Scientist: A lone phenylalanine sits among the aliphatic and polar residues of this site, on a histidine kinase/HSP90-like ATPase domain-containing protein from Microbacteriaceae.

The target is: MSTSSFEVEATVESLDVVQDHFARWWDGLGIDDPALRFKLETALAEIAANIVEHTRRTDREAGRRYTVDLDATGQELTAVLTDNGRPADVDLGAVTMADVHEESGRGLALAIAALDRLEHRHEHGRNVWTLVCER

The starting nanobody is: EVQLVESGGGLVQPGGSLRLSCTTSTSNFSEYIMGWYRQAPGKQRELVASITPDGETNYADSMKGRFTISRDNARNTVFLEMNNLTTEDTAVYYCNAIHIGEGNNMRVYWGQGTQVTVSS

Predicted starting complex, target first:
Amino acid sequence: MSTSSFEVEATVESLDVVQDHFARWWDGLGIDDPALRFKLETALAEIAANIVEHTRRTDREAGRRYTVDLDATGQELTAVLTDNGRPADVDLGAVTMADVHEESGRGLALAIAALDRLEHRHEHGRNVWTLVCER
Amino acid sequence: EVQLVESGGGLVQPGGSLRLSCTTSTSNFSEYIMGWYRQAPGKQRELVASITPDGETNYADSMKGRFTISRDNARNTVFLEMNNLTTEDTAVYYCNAIHIGEGNNMRVYWGQGTQVTVSS
């Protein structure tokens, strides 16, 4: 009920699968808070798209996958995305983009603006993104 | 954990000015990308301005020329000077700190926010 865990290919086509899993998980929580849903859902979509684009640029071999773990407590909602790609690009340009209303290439900046906490680590051959919205 | 404390908000008339301050609890302040964000009622939180460890600034297009971000590394403080304020600038303003460390590890910290109200 409060958790969901799934794995998808790091492809554009699989972004809809992530959205479908999120929608089912969200509906199962029974929370009537569209603004909270929008925050986490938007950030999740942006980080998932970042993983897909990073994989495309840095790993030509097909078949890369990532796991999404969704969790809800009485205090916060958490999404953790884990892949086994090369270290994600986290650079000053990506985190300092000022106009989040432009649609081009600003996914990390949108996620930062939406979330209460955002963390990225690369450890043990994995990228781990942790996204938190406080209830 | 890094704590961020904003101050300087308040009520101001259109055309007026305010200076926001944000003080951090970290000894590593000079390593952080500092920023100001704002959230108006019913809107998403948006970046206003950011400043890198080496002083490079970036501004949302709508704030260029009216707002100035600066930092004082000796006092662990970032500032937002806001001029020519309009009612559209009414929002809660949040201080933000981003650390990008070894191995491209990233962590984002937020303050609790300070209210700015621009009203006749």

Numbering runs sequentially along each chain, without an antibody scheme. How do they meet?

Colleague: Every structure and binding outcome here is computed rather than measured. That phenylalanine, target F38, lies against binder Q44. In the binder's CDR3 loop, M106 and V108 form backbone hydrogen bonds with target strand residues H120 and L118, while CDR2 reaches target T96.

Scientist: With that design as the reference, does N104Q+M106L weaken or strengthen the grip?

Colleague: Neither; the predicted grip is essentially unchanged, so the reference stays. Leucine preserves methionine's packing against target V90 and L118. Glutamine keeps the backbone bond to target H120 but loses the hydrogen bond to A88.

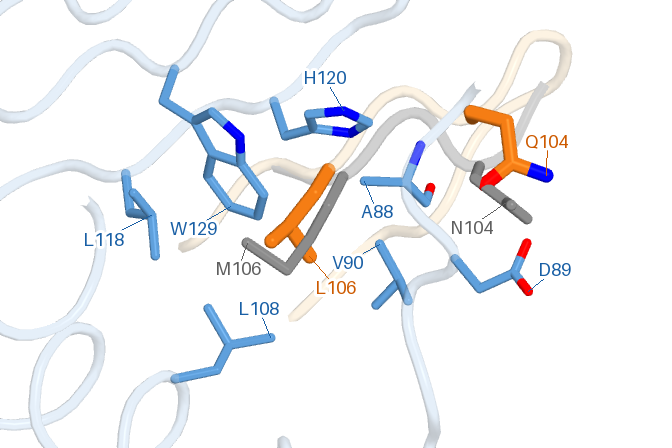
N104Q+M106L near target A88, V90, L118 and H120, with old side chains gray, new ones orange and target residues blue. Each close-up shows one of several predicted models, with close polar atoms joined by dashes; only those that persist from model to model count as bonds in the text.

Scientist: What is the expected affinity change for S50N, in CDR2?

Colleague: An increase, making this the reference. Serine only grazes target T96, whereas asparagine rests against it, probably thanks to its extra reach. Binder V108 also gains packing with target L118.

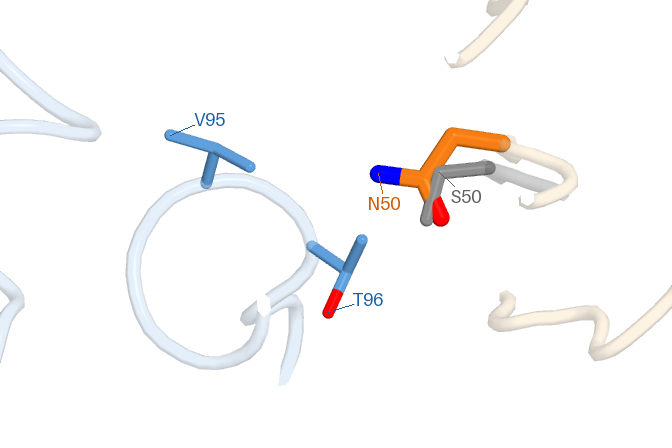
S50N beside target V95 and T96.

Scientist: Is binding stronger or weaker with N50F?

Colleague: Much weaker, by prediction. The candidate has no reliable placement on the target. Perhaps a ring is too bulky for the space asparagine occupies beside target T96.

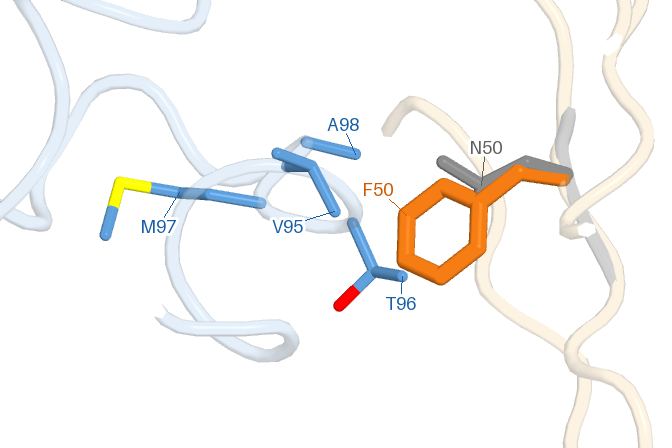
N50F overlaid on the reference pose, near target V95 through A98.

Scientist: Could N58L, also in CDR2, give a tighter hold?

Colleague: No, the modelled hold stays similar, and the reference stands. Asparagine skims target T96, while leucine finds a hydrophobic partner in M97. The binder shifts, however, giving up packing at target L92, T96 and A98, which may offset its new contacts.

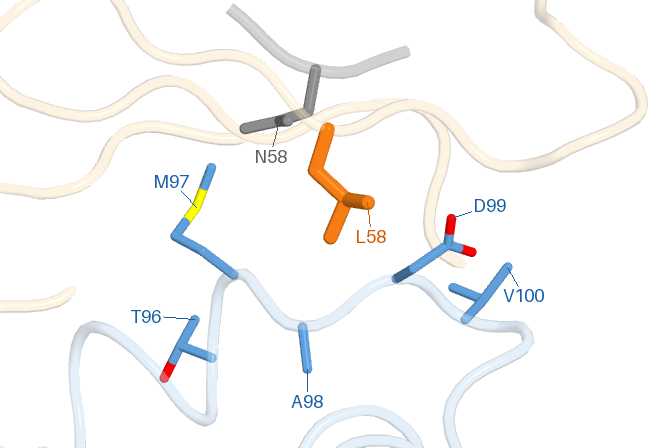
N58L with target T96, M97 and A98.

Scientist: Does V108P weaken or strengthen the grip?

Colleague: It greatly weakens the predicted grip, leaving no dependable pose. Valine touches target I112 and pairs with the backbone of L118. Proline lacks an amide hydrogen and restricts the backbone, so it probably disrupts that pairing.

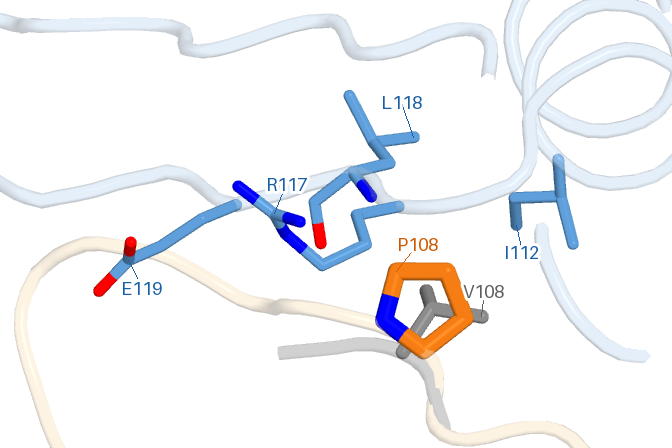
V108P overlaid on the reference pose, near target I112 and L118.

Scientist: What affinity change is expected from G103A, in CDR3?

Colleague: None to speak of, so glycine stays. It brushes target H122, and alanine's methyl adds only glancing contact with P87 and H120, apparently too little to matter.

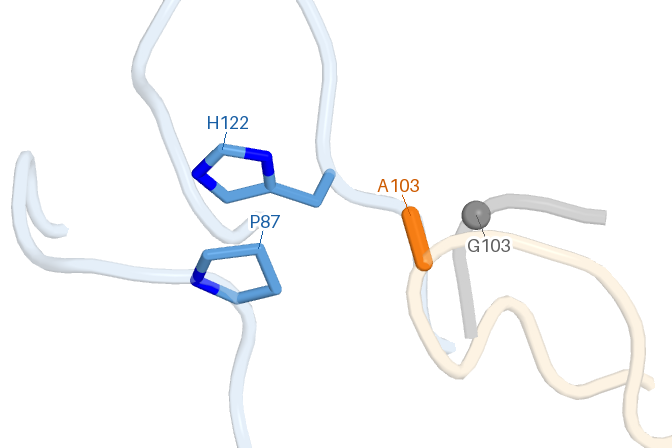
G103A near target P87 and H122.

Scientist: Which word fits binding with Y59R, in CDR2: stronger or weaker?

Colleague: Weaker in the model, by a wide margin. Tyrosine hardly reaches target A98, and arginine hardly reaches target V100. The binder moves toward target M97 and loses packing at L92, T96 and A98. Such faint contacts at the swapped position don't explain the move.

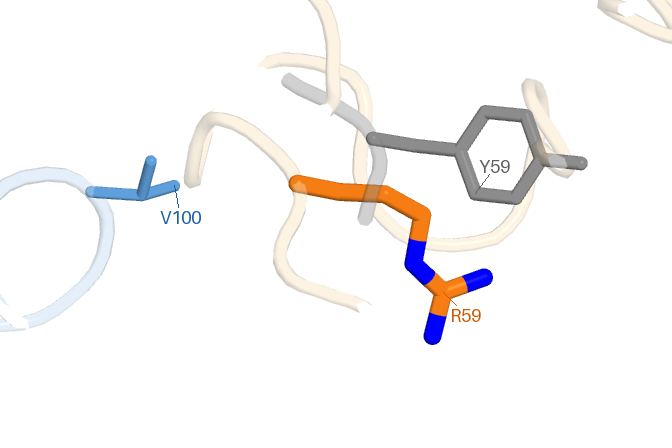
Y59R near target V100.

Scientist: Could N105D, in CDR3, tighten the hold?

Colleague: No, the computed hold is similar, and the swap is dropped. Both side chains lie against target R121 and hydrogen-bond to the backbone of H122. Placing a negative charge beside that arginine yields no salt bridge.

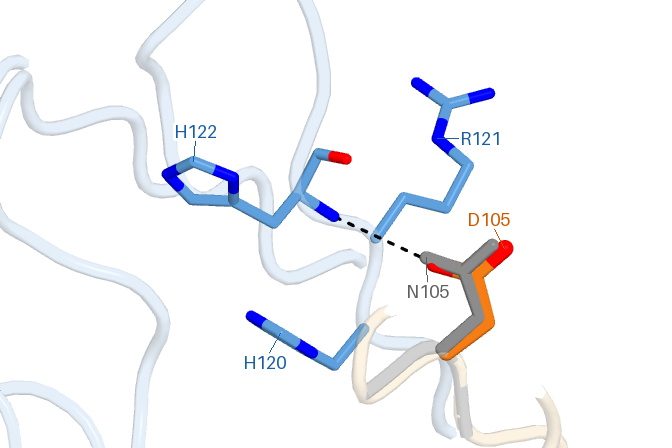
N105D beside target H120, R121 and H122.

Scientist: Does N50Y+T52L strengthen the grip or weaken it?

Colleague: It is predicted to weaken it severely, with no convincing pose. In the reference, binder N50 sits against target T96 and binder T52 grazes it. Another ring at position 50 is a plausible cause, given N50F, but leucine's effect isn't isolated.

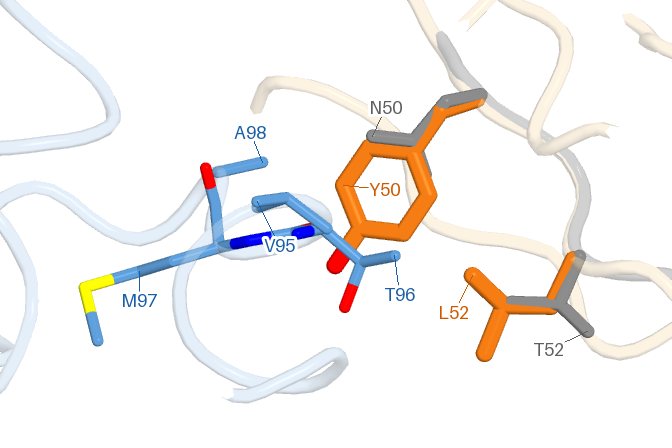
N50Y+T52L overlaid on the reference pose, near target V95 through A98.

Scientist: What is the expected affinity change for Y59L+V108M?

Colleague: An increase, and both swaps join the reference. Leucine gives up tyrosine's faint touch on target A98 and has no lasting partner. Methionine keeps valine's contacts and also reaches target L115 and R117, while binder Y37 and M106 gain packing against target I112. Fuller hydrophobic packing may be the reason, though neither swap is tested alone.

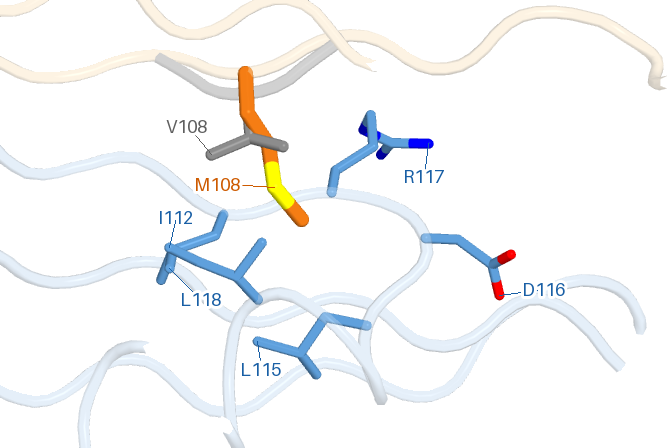
V108M among target I112, L115, R117 and L118.

Scientist: Stronger or weaker binding with M106Y?

Colleague: Far weaker, as modelled, and no trustworthy pose emerges. Methionine fits against target V90, I112 and L118. Leucine is tolerated in the earlier paired swap, so this spot seems to suit aliphatic chains better than a broad ring with a hydroxyl.

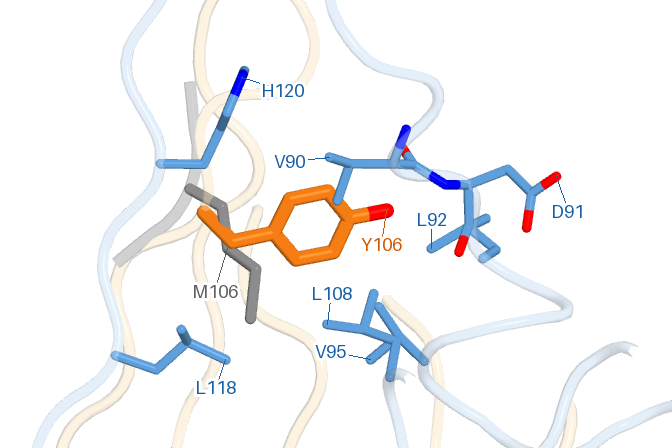
M106Y overlaid on the reference pose, near target V90, L118 and H120.

Scientist: Could N104M give a tighter hold?

Colleague: No, a much looser predicted hold, without a reliable pose. Asparagine hydrogen-bonds to the backbone of target A88 and leans on V90. The glutamine candidate loses that bond harmlessly, so a polar amide may matter more than that particular bond.

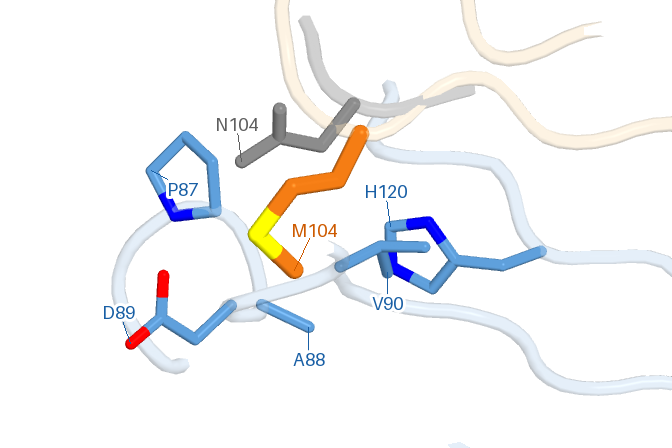
N104M overlaid on the reference pose, near target A88, V90 and H120.

Scientist: Does N58D weaken or strengthen the grip?

Colleague: It weakens the computed grip. Aspartate trades asparagine's hydrogen bond to the target T96 backbone for bonds to the backbones of M97 and A98, and packs along that stretch. These richer contacts don't explain the decline, though burying a charge may be costly.

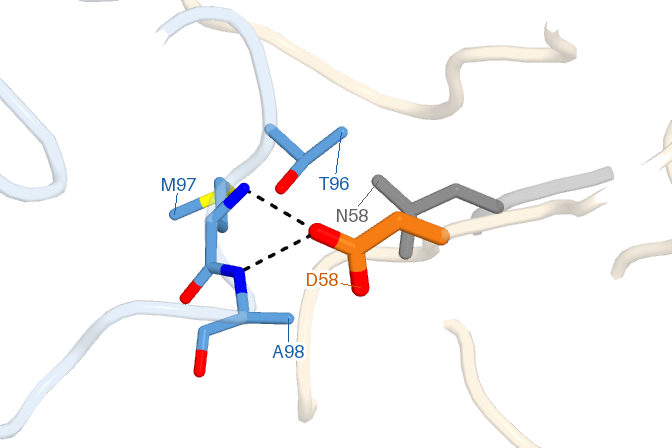
N58D beside target T96, M97 and A98.

Scientist: How is M108A expected to change affinity?

Colleague: A large decrease. Alanine loses methionine's packing, and its backbone bond slips from target L118 to D116. In the shifted pose, binder R45 loses its bonds to target A113 and L115 and approaches the like-charged K39. A larger hydrophobic side chain seems to keep the strands aligned.

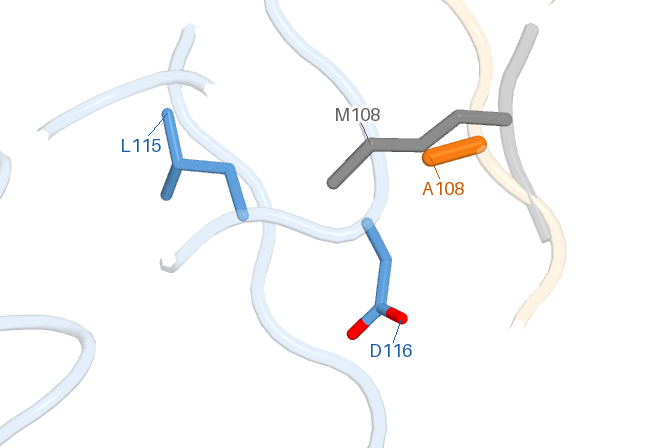
M108A near target L115 and D116, with the old binder overlaid on the new pose.

Scientist: Is binding stronger or weaker for N58D+R107K?

Colleague: Much weaker, the prediction says. The binder shifts, and aspartate leaves target T96 for a salt bridge with target R106. In CDR3, lysine loses arginine's salt bridge to target E119 and finds no stable partner. Binder R45 also loses its bonds to the target backbone. N58D alone costs less, suggesting that R107K adds to the damage.

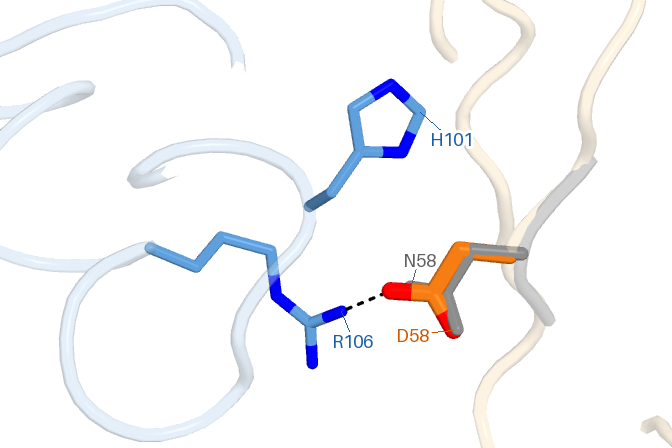
N58D near target H101 and R106, with the old binder overlaid on the new pose.

Scientist: Could N104Y+N105L tighten the hold?

Colleague: No, the modelled hold is far looser, with no credible pose. The asparagines hydrogen-bond to the target backbone at A88 and H122. Larger, more hydrophobic replacements probably suit those polar groups poorly, but their effects can't be separated.

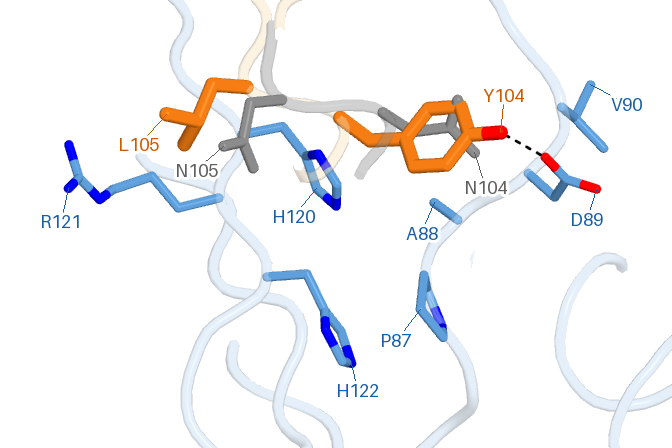
N104Y+N105L near target A88, V90, R121 and H122.

Scientist: What affinity change is expected for G101D, in CDR3?

Colleague: An increase, so it becomes the reference. Neither residue touches the target consistently, so contacts don't explain the gain. Replacing flexible glycine might steady the loop.

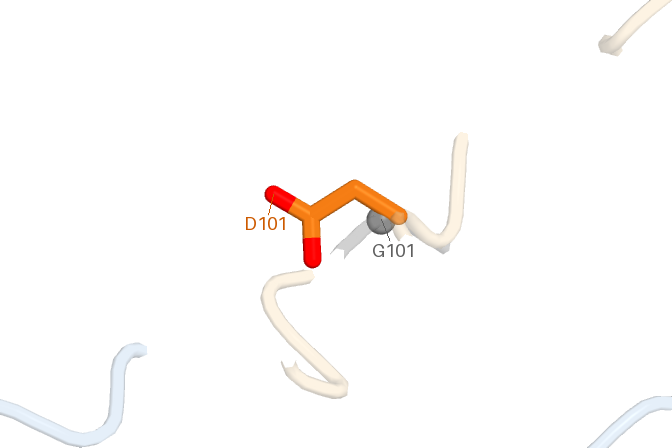
G101D in the binder, with no target residue close enough to be drawn.

Scientist: Which design is best overall?

Colleague: The one carrying S50N+Y59L+G101D+M108 in place of valine, with a confidently modelled interface and far better predicted binding than the start.

Its sequence is: EVQLVESGGGLVQPGGSLRLSCTTSTSNFSEYIMGWYRQAPGKQRELVANITPDGETNLADSMKGRFTISRDNARNTVFLEMNNLTTEDTAVYYCNAIHIDEGNNMRMYWGQGTQVTVSS

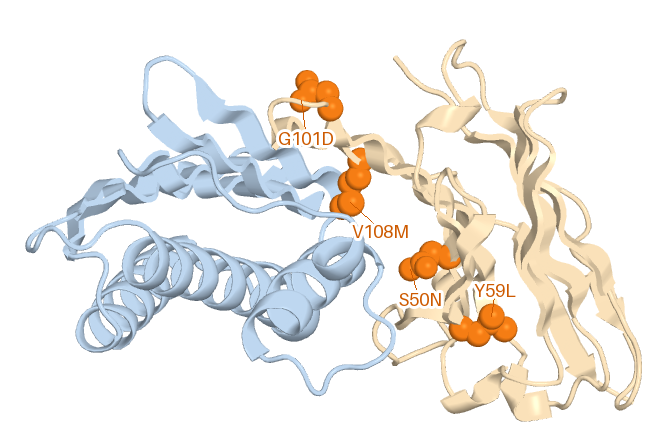
The final complex, with the target pale blue, the binder pale orange and the side chains from S50N, Y59L, G101D and V108M as orange spheres.

Scientist: What does this target want from a binder?

Colleague: The predictions favor a CDR3 that pairs its backbone with target L118 and H120 and lays flexible hydrophobic side chains, binder M106 and M108, over target V90, I112, L115 and L118. Alongside, they favor a polar amide at binder position 104, asparagine or aspartate at 105, and arginine at 107 facing target E119. Aspartate is preferred to glycine at binder 101, despite making no steady contact.

In CDR2, they favor asparagine at 50 against target T96. Binder I33, I98 and I100 cover target V95, and framework R45 bonds to the target backbone, though no swap tests these.

The predictions argue against aromatic rings at binder 50 or 106, proline or alanine at 108, hydrophobic replacements at 104, aspartate at 58 and arginine at 59.